The target was an SLH domain-containing protein from Paenibacillus.

Target sequence: MNDPITREQLVVMLMRAADIPAGGETITFTDQGNISSWAREAVDALSGQGIILGDPDGSFQPQKAATRAEAAVTFVRTLEKVKLVQSDM

Starting minibinder sequence: SDFIERIAELMENMKNLEKGLKLVDVLEIIIEVNEDDAMPKEEAVEDIKILKKLKKRLKKRLKKEKKKN

This is the structural model for those sequences.
Amino acid sequence: MNDPITREQLVVMLMRAADIPAGGETITFTDQGNISSWAREAVDALSGQGIILGDPDGSFQPQKAATRAEAAVTFVRTLEKVKLVQSDM
Amino acid sequence: SDFIERIAELMENMKNLEKGLKLVDVLEIIIEVNEDDAMPKEEAVEDIKILKKLKKRLKKRLKKEKKKN
Repeated sequence: MNDPITREQLVVMLMRAADIPAGGETITFTDQGNISSWAREAVDALSGQGIILGDPDGSFQPQKAATRAEAAVTFVRTLEKVKLVQSDM
Repeated sequence: SDFIERIAELMENMKNLEKGLKLVDVLEIIIEVNEDDAMPKEEAVEDIKILKKLKKRLKKRLKKEKKKN
């Protein structure tokens, strides 16, 4: 069985792979209660780092399948925000 | 796709190669399991080829760094 990767699953995968630290002011989304308990730490970490901002209506939609475009944008933000691609000044 | 090519270029410059390899694995999974409403199958196949080549290059660099350290 091959289910699509949901938005909250994407966030967990990125947090774990990039070792994203907790910190910053997190976002409380309009659908915060829909975020699975196992994903809440990762959602807080990425929102606190400015990597995820949610949808324009203030929701995150954690159970929605992530599109490739959404995943790519989130991926680039992860690389840039945590400075894993370290260009020297 | 042009987007995946841009990501591969950014990741080629990564200094933390262990995290880079984990991140490439994440991206491969997303491309393989998620449907986009506009992505043709041929484009997904090409994106996976790009990522597999990137992963090979990052693995070679990681081995080289471990021998130097």

All the structures and outcomes that follow were computed by a model, and none was measured in an experiment.

The first candidate, N34G/D36S, left predicted affinity about level with the starting design. The binder's loop residue N34 had hydrogen-bonded to the backbone of the target's I5 and A66, and its own backbone had bonded to target R68. Glycine only grazed that site, and serine gave up D36's packing against R68. The contacts did not explain why this cost so little. The start remained the running best.

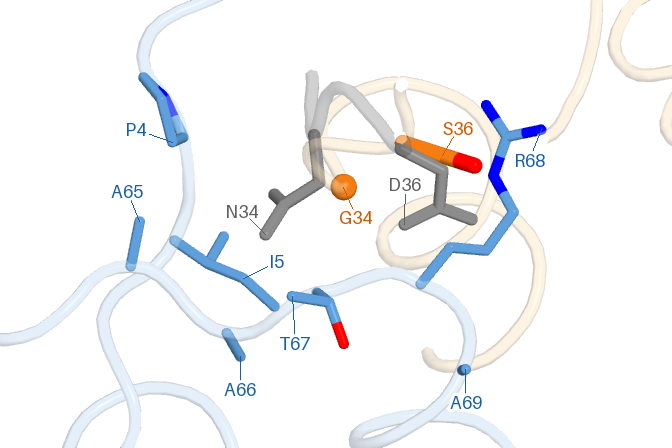
N34G/D36S near target I5, A66 and R68, with old side chains in gray, new ones in orange and target residues in blue. Throughout, dashed lines are the polar contacts of just the one model drawn; a bond that most other predictions lack is treated as absent in the text.

With L23I, predicted affinity was again much the same. Leucine, in the binder's second helix, had rested on the target's A17, A18 and F75. Isoleucine kept these partners and reached L79, while binder M11 lost target F75. The patch seemed to accept either aliphatic shape, and leucine stayed.

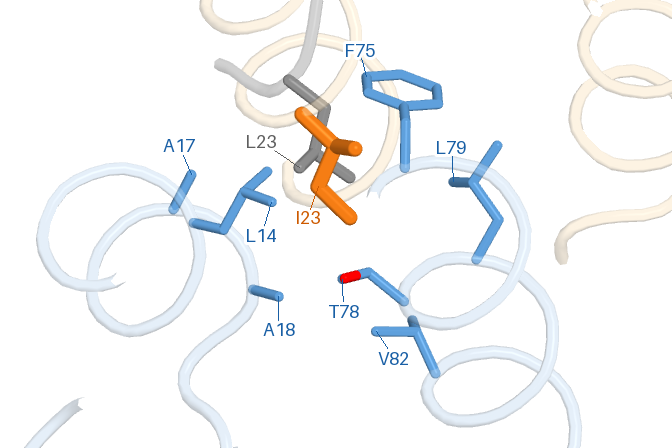
L23I beside target A17, A18, F75 and L79.

K19F/A44Y lowered predicted affinity and was dropped. Phenylalanine lay against the target's A17, A18 and V82 but could not make lysine's hydrogen bond to the A18 backbone. In the third helix, tyrosine found no steady partner where alanine had brushed target R68. Binder D47 gained a salt bridge to R68, but the backbone bonds from binder I31 and N34 to that arginine disappeared. Either change could have been responsible.

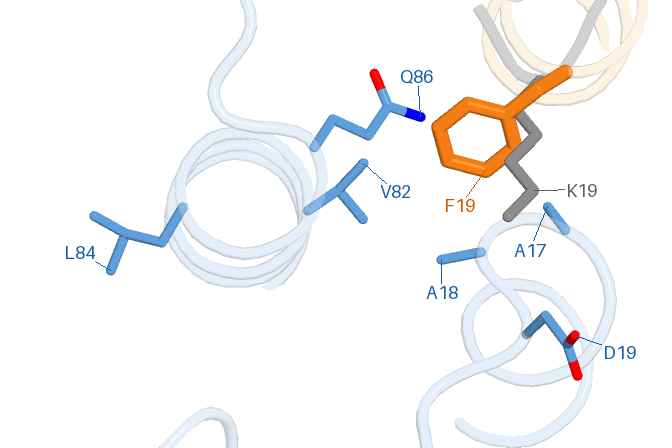
K19F beside target A17, A18 and V82.

Predicted affinity also fell with L23W. Tryptophan kept leucine's partners, added the target's L14, T78 and L79, and hydrogen-bonded to the A17 backbone. However, binder K19 lost its packing on target A18, and binder I29 came off target M13. The large ring may have gained its contacts at its neighbors' expense, so leucine remained.

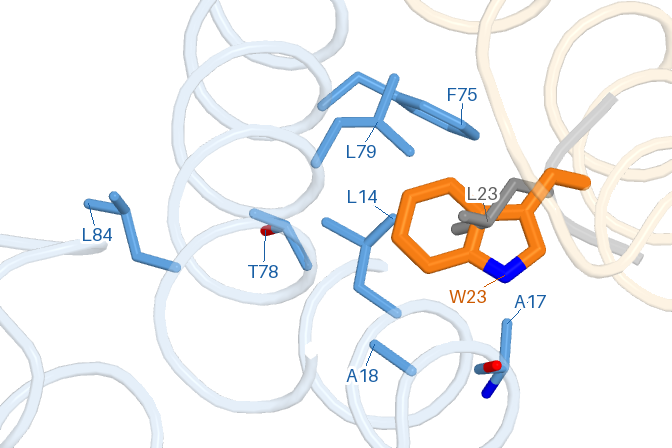
L23W among target L14, A17, A18, F75, T78 and L79.

K15S/V33L made no clear difference to predicted affinity and was not kept. Binder position 15, in a loop, only skimmed the target's C-terminal end as either residue. At the end of the second helix, leucine merely brushed target P4 and I5, where valine had packed against I5.

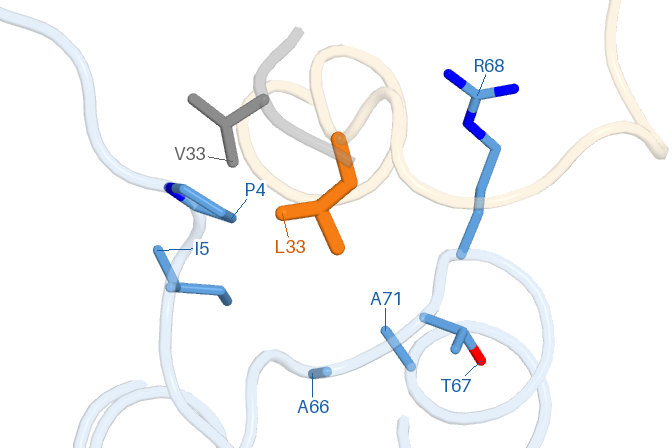
V33L near target P4 and I5, with the old binder laid onto the new pose.

For M11K/N34I, predicted affinity was far lower, and the binder could not be placed reliably. Methionine in the first helix had leaned on target F75, a poor neighbor for a charged amine. Isoleucine had no way to replace N34's side-chain hydrogen bonds. Both were plausible causes, and the pair was discarded.

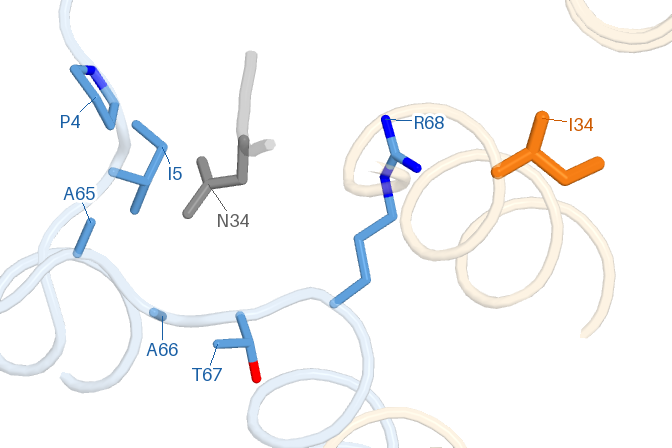
N34I near target I5, A66 and R68, with the variant laid onto the earlier design's pose.

F3D raised predicted affinity and became the running best. Near the start of the first helix, aspartate touched target A72 just as phenylalanine had. The gains lay farther off, where binder N13 and K15 formed hydrogen bonds with the backbone of the target's K83, L84 and Q86, although binder I31 lost its bond to target R68. Aspartate often stabilizes a helix's first turn, and it may have let the binder settle differently.

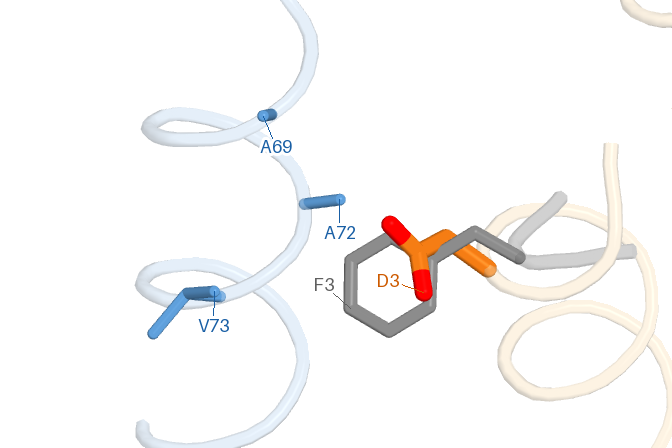
F3D beside target A69, A72 and V73.

On that background, V26I left predicted affinity essentially unchanged. The longer side chain in the second helix kept target M13 and reached F75, and binder K19 formed a salt bridge with target D19. Meanwhile binder K15 lost contacts with target K83, L84 and V85, perhaps cancelling the gain. Valine stayed.

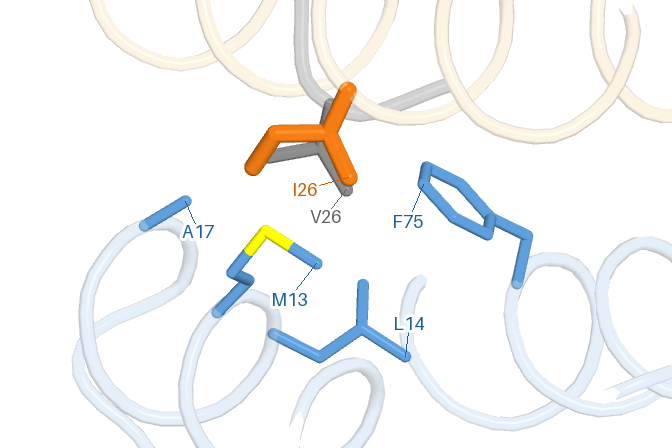
V26I beside target M13 and F75.

Predicted affinity rose with E28I/V33T, and both changes were carried forward. Binder position 28, in the second helix, had no steady partner before or after. Threonine kept valine's contact with target I5 but not P4, and binder I31 recovered its backbone bond to target R68. That bond may have helped, but neither change could be credited alone.

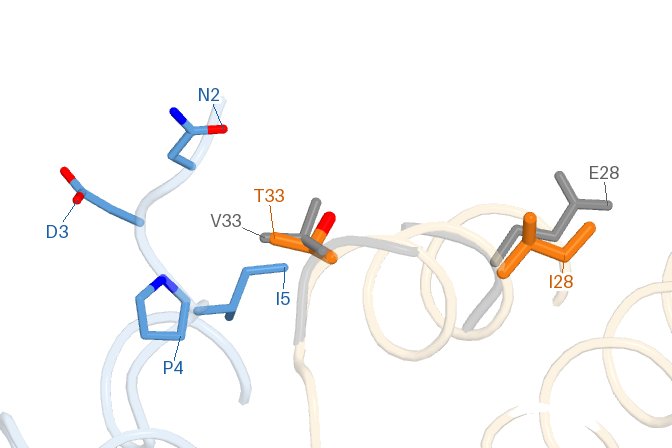
V33T and E28I, with target N2, D3, P4 and I5.

N34G/D36S, applied to this new running best, gave lower predicted affinity. As before, the binder's loop lost its hydrogen bonds to the target's I5, A66 and R68. This time binder D3 also left target A72, and binder R6 lost a salt bridge to target E80. The loop's value apparently depended on the rest of the design, and it was left intact.

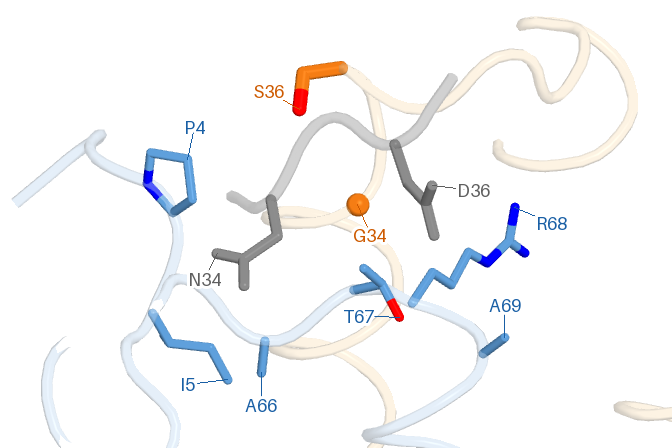
N34G/D36S near target P4, I5, A66 and R68.

I4S/L23K sent predicted affinity far lower, with no dependable placement of the binder, and was set aside. I4, in the first helix, had made no steady contact, whereas L23 had covered the target's nonpolar A17, A18 and F75. Putting a charge there was the likelier problem, though serine might also have weakened the helix.

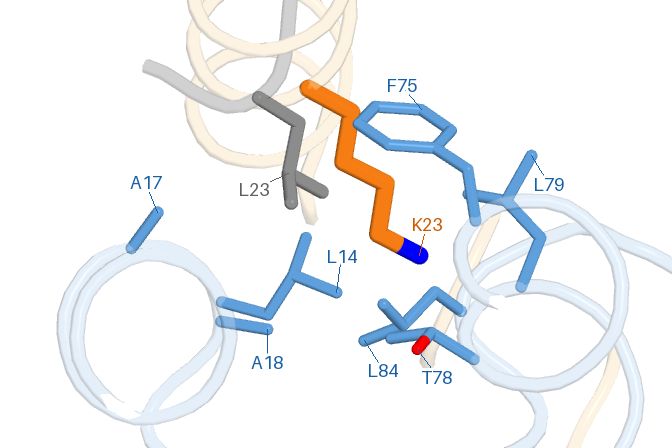
L23K near target A17, A18 and F75, with the variant laid onto the earlier design's pose.

I7A/V26I gave higher predicted affinity and took over as the running best. Binder I7 had pressed on the target's A72, F75 and V76, while alanine hardly reached the surface. I26 again spanned target M13 and F75. Binder I4 and R6 now met target A72 and V76, respectively, and contacts from binder N13, M14 and K15 to the target's C-terminal end were lost. Shrinking position 7 may have let the first helix reseat, but V26I had been neutral only on an earlier background, so the credit belonged to the pair.

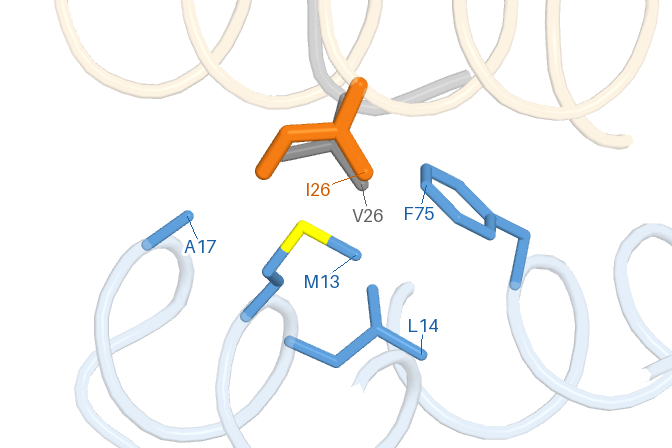
V26I beside target M13, L14, A17 and F75.

Predicted affinity went down with I30V/N34G, which was not adopted. In the second helix, valine retained isoleucine's contacts with target I5 and A71. Glycine kept the backbone bond to target R68 but lost the bonds to I5 and A66 and the packing on P4 and I5. That pointed toward the missing asparagine, without proving it.

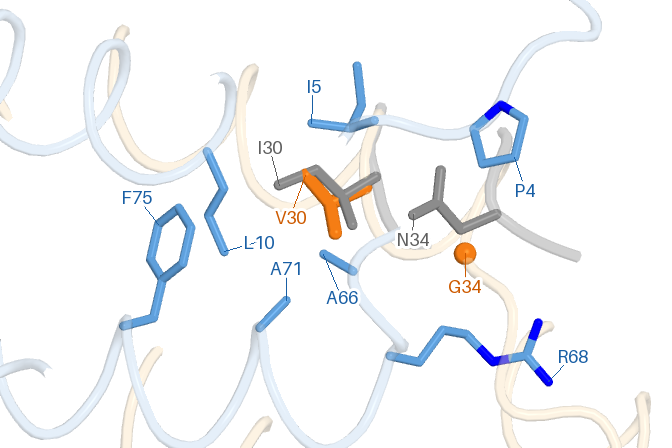
I30V/N34G among target I5, A66, R68 and A71.

K19M/I26T likewise lowered predicted affinity and was left behind. Methionine lay against target A18 and V82 but gave up lysine's salt bridge to target D19. Threonine still touched target M13 and F75, now offering a hydroxyl to a nonpolar surface. Either could have weakened the modelled interface.

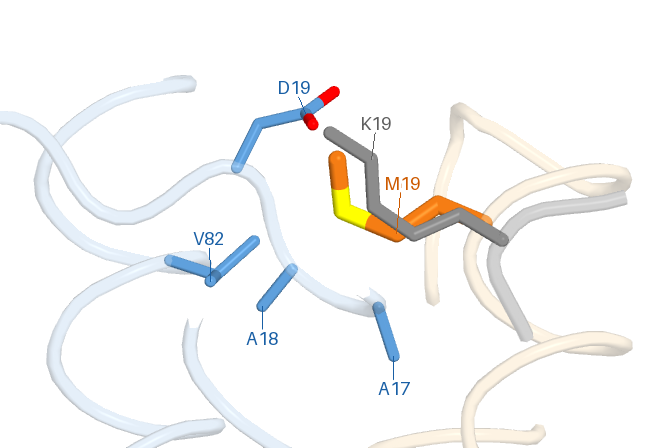
K19M beside target A18, D19 and V82.

With T33I/N34H, predicted affinity dropped sharply, so neither change was kept. Isoleucine reached target I5, and histidine preserved asparagine's hydrogen bonds to target I5, A66 and R68. Yet binder I30 lost target I5 and A71, and binder L10 lost target V76. Extra bulk at the helix end may have pushed the nonpolar faces apart.

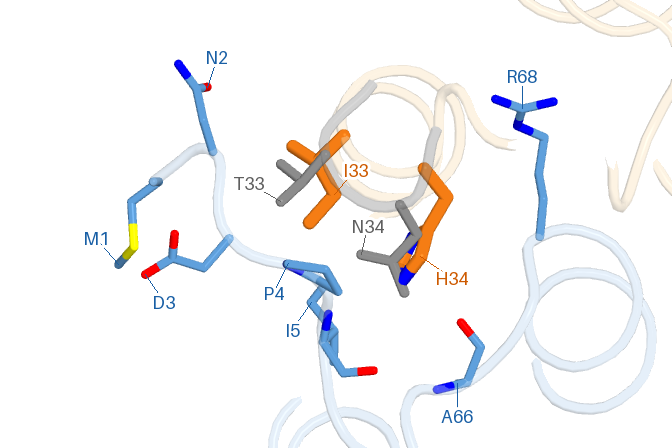
N34H and T33I near target P4, I5, A66 and R68.

D3W/A44Q produced much lower predicted affinity and was also dropped. Tryptophan still touched target A72, but binder I4 lost that residue, and binder R6 and L10 lost target V76. Glutamine gave up alanine's packing on target R68. A displaced first helix was one possible reason, though the two changes were not separated.

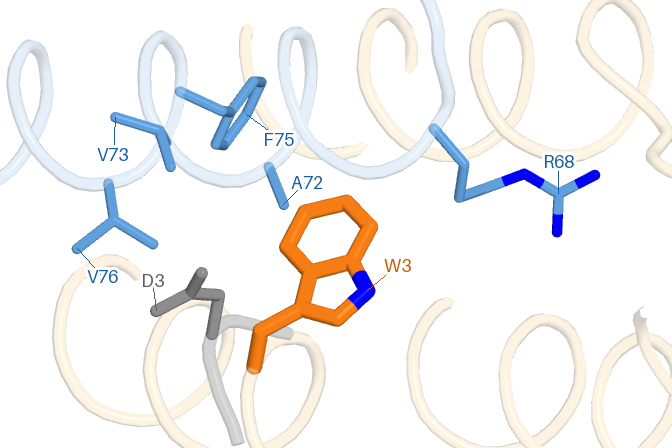
D3W beside target A72, V73 and V76.

For D3V/T33E, predicted affinity was far below the running best. Valine kept target A72 and added V73, while glutamate, like threonine, only skimmed the target's N-terminal end. These contacts did not account for the drop. Losing aspartate from the helix start, or bringing an acid near the target's own D3, might have contributed.

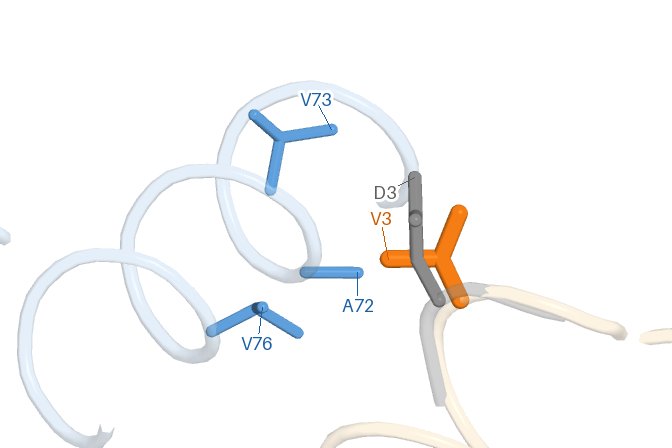
D3V beside target A72, V73 and V76.

The best design overall therefore carried F3D/I7A/V26I/E28I/V33T. Its predicted affinity was far higher than the start's, and its interface was modelled with confidence.

Final sequence: SDDIERAAELMENMKNLEKGLKLVDILIIIIETNEDDAMPKEEAVEDIKILKKLKKRLKKRLKKEKKKN

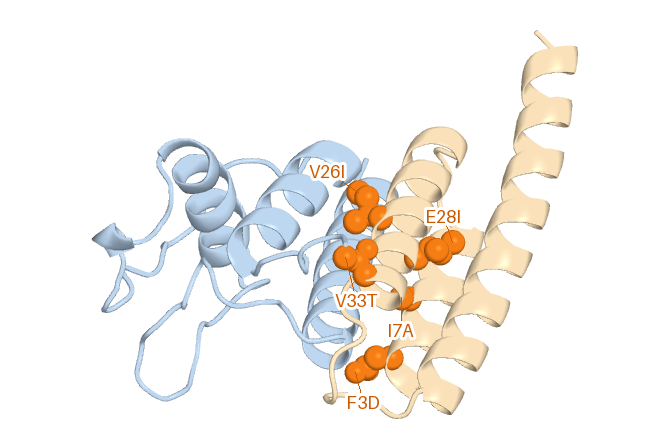
The final complex, with the target in pale blue, the binder in pale orange and side chains that differ from the start as orange spheres.

Against this target, the predictions favored an aliphatic face on the binder's second helix, with L23, I26, L27 and I30 covering the target's I5, M13, A17, A18, A71 and F75. On the first helix, binder I4, L10 and M11 covered target A72, V76 and L79, with aspartate favored at position 3 and alanine at 7 when paired with I26. Around that core, binder R6 and K19 supplied positive charges for target E80 and D19. Binder N34 bonded to the target backbone at I5 and A66, while binder I31, M39 and A44 lay against target R68.

The predictions disfavored tryptophan at binder position 23. In paired changes, they also disfavored lysine at 11 or 23, threonine at 26, nonpolar residues at 3 or 19, larger residues at 44 and, in the improved designs, replacing N34. Added bulk often won local contacts without raising predicted affinity, so the models favored side chains that fitted while leaving their neighbors' contacts in place.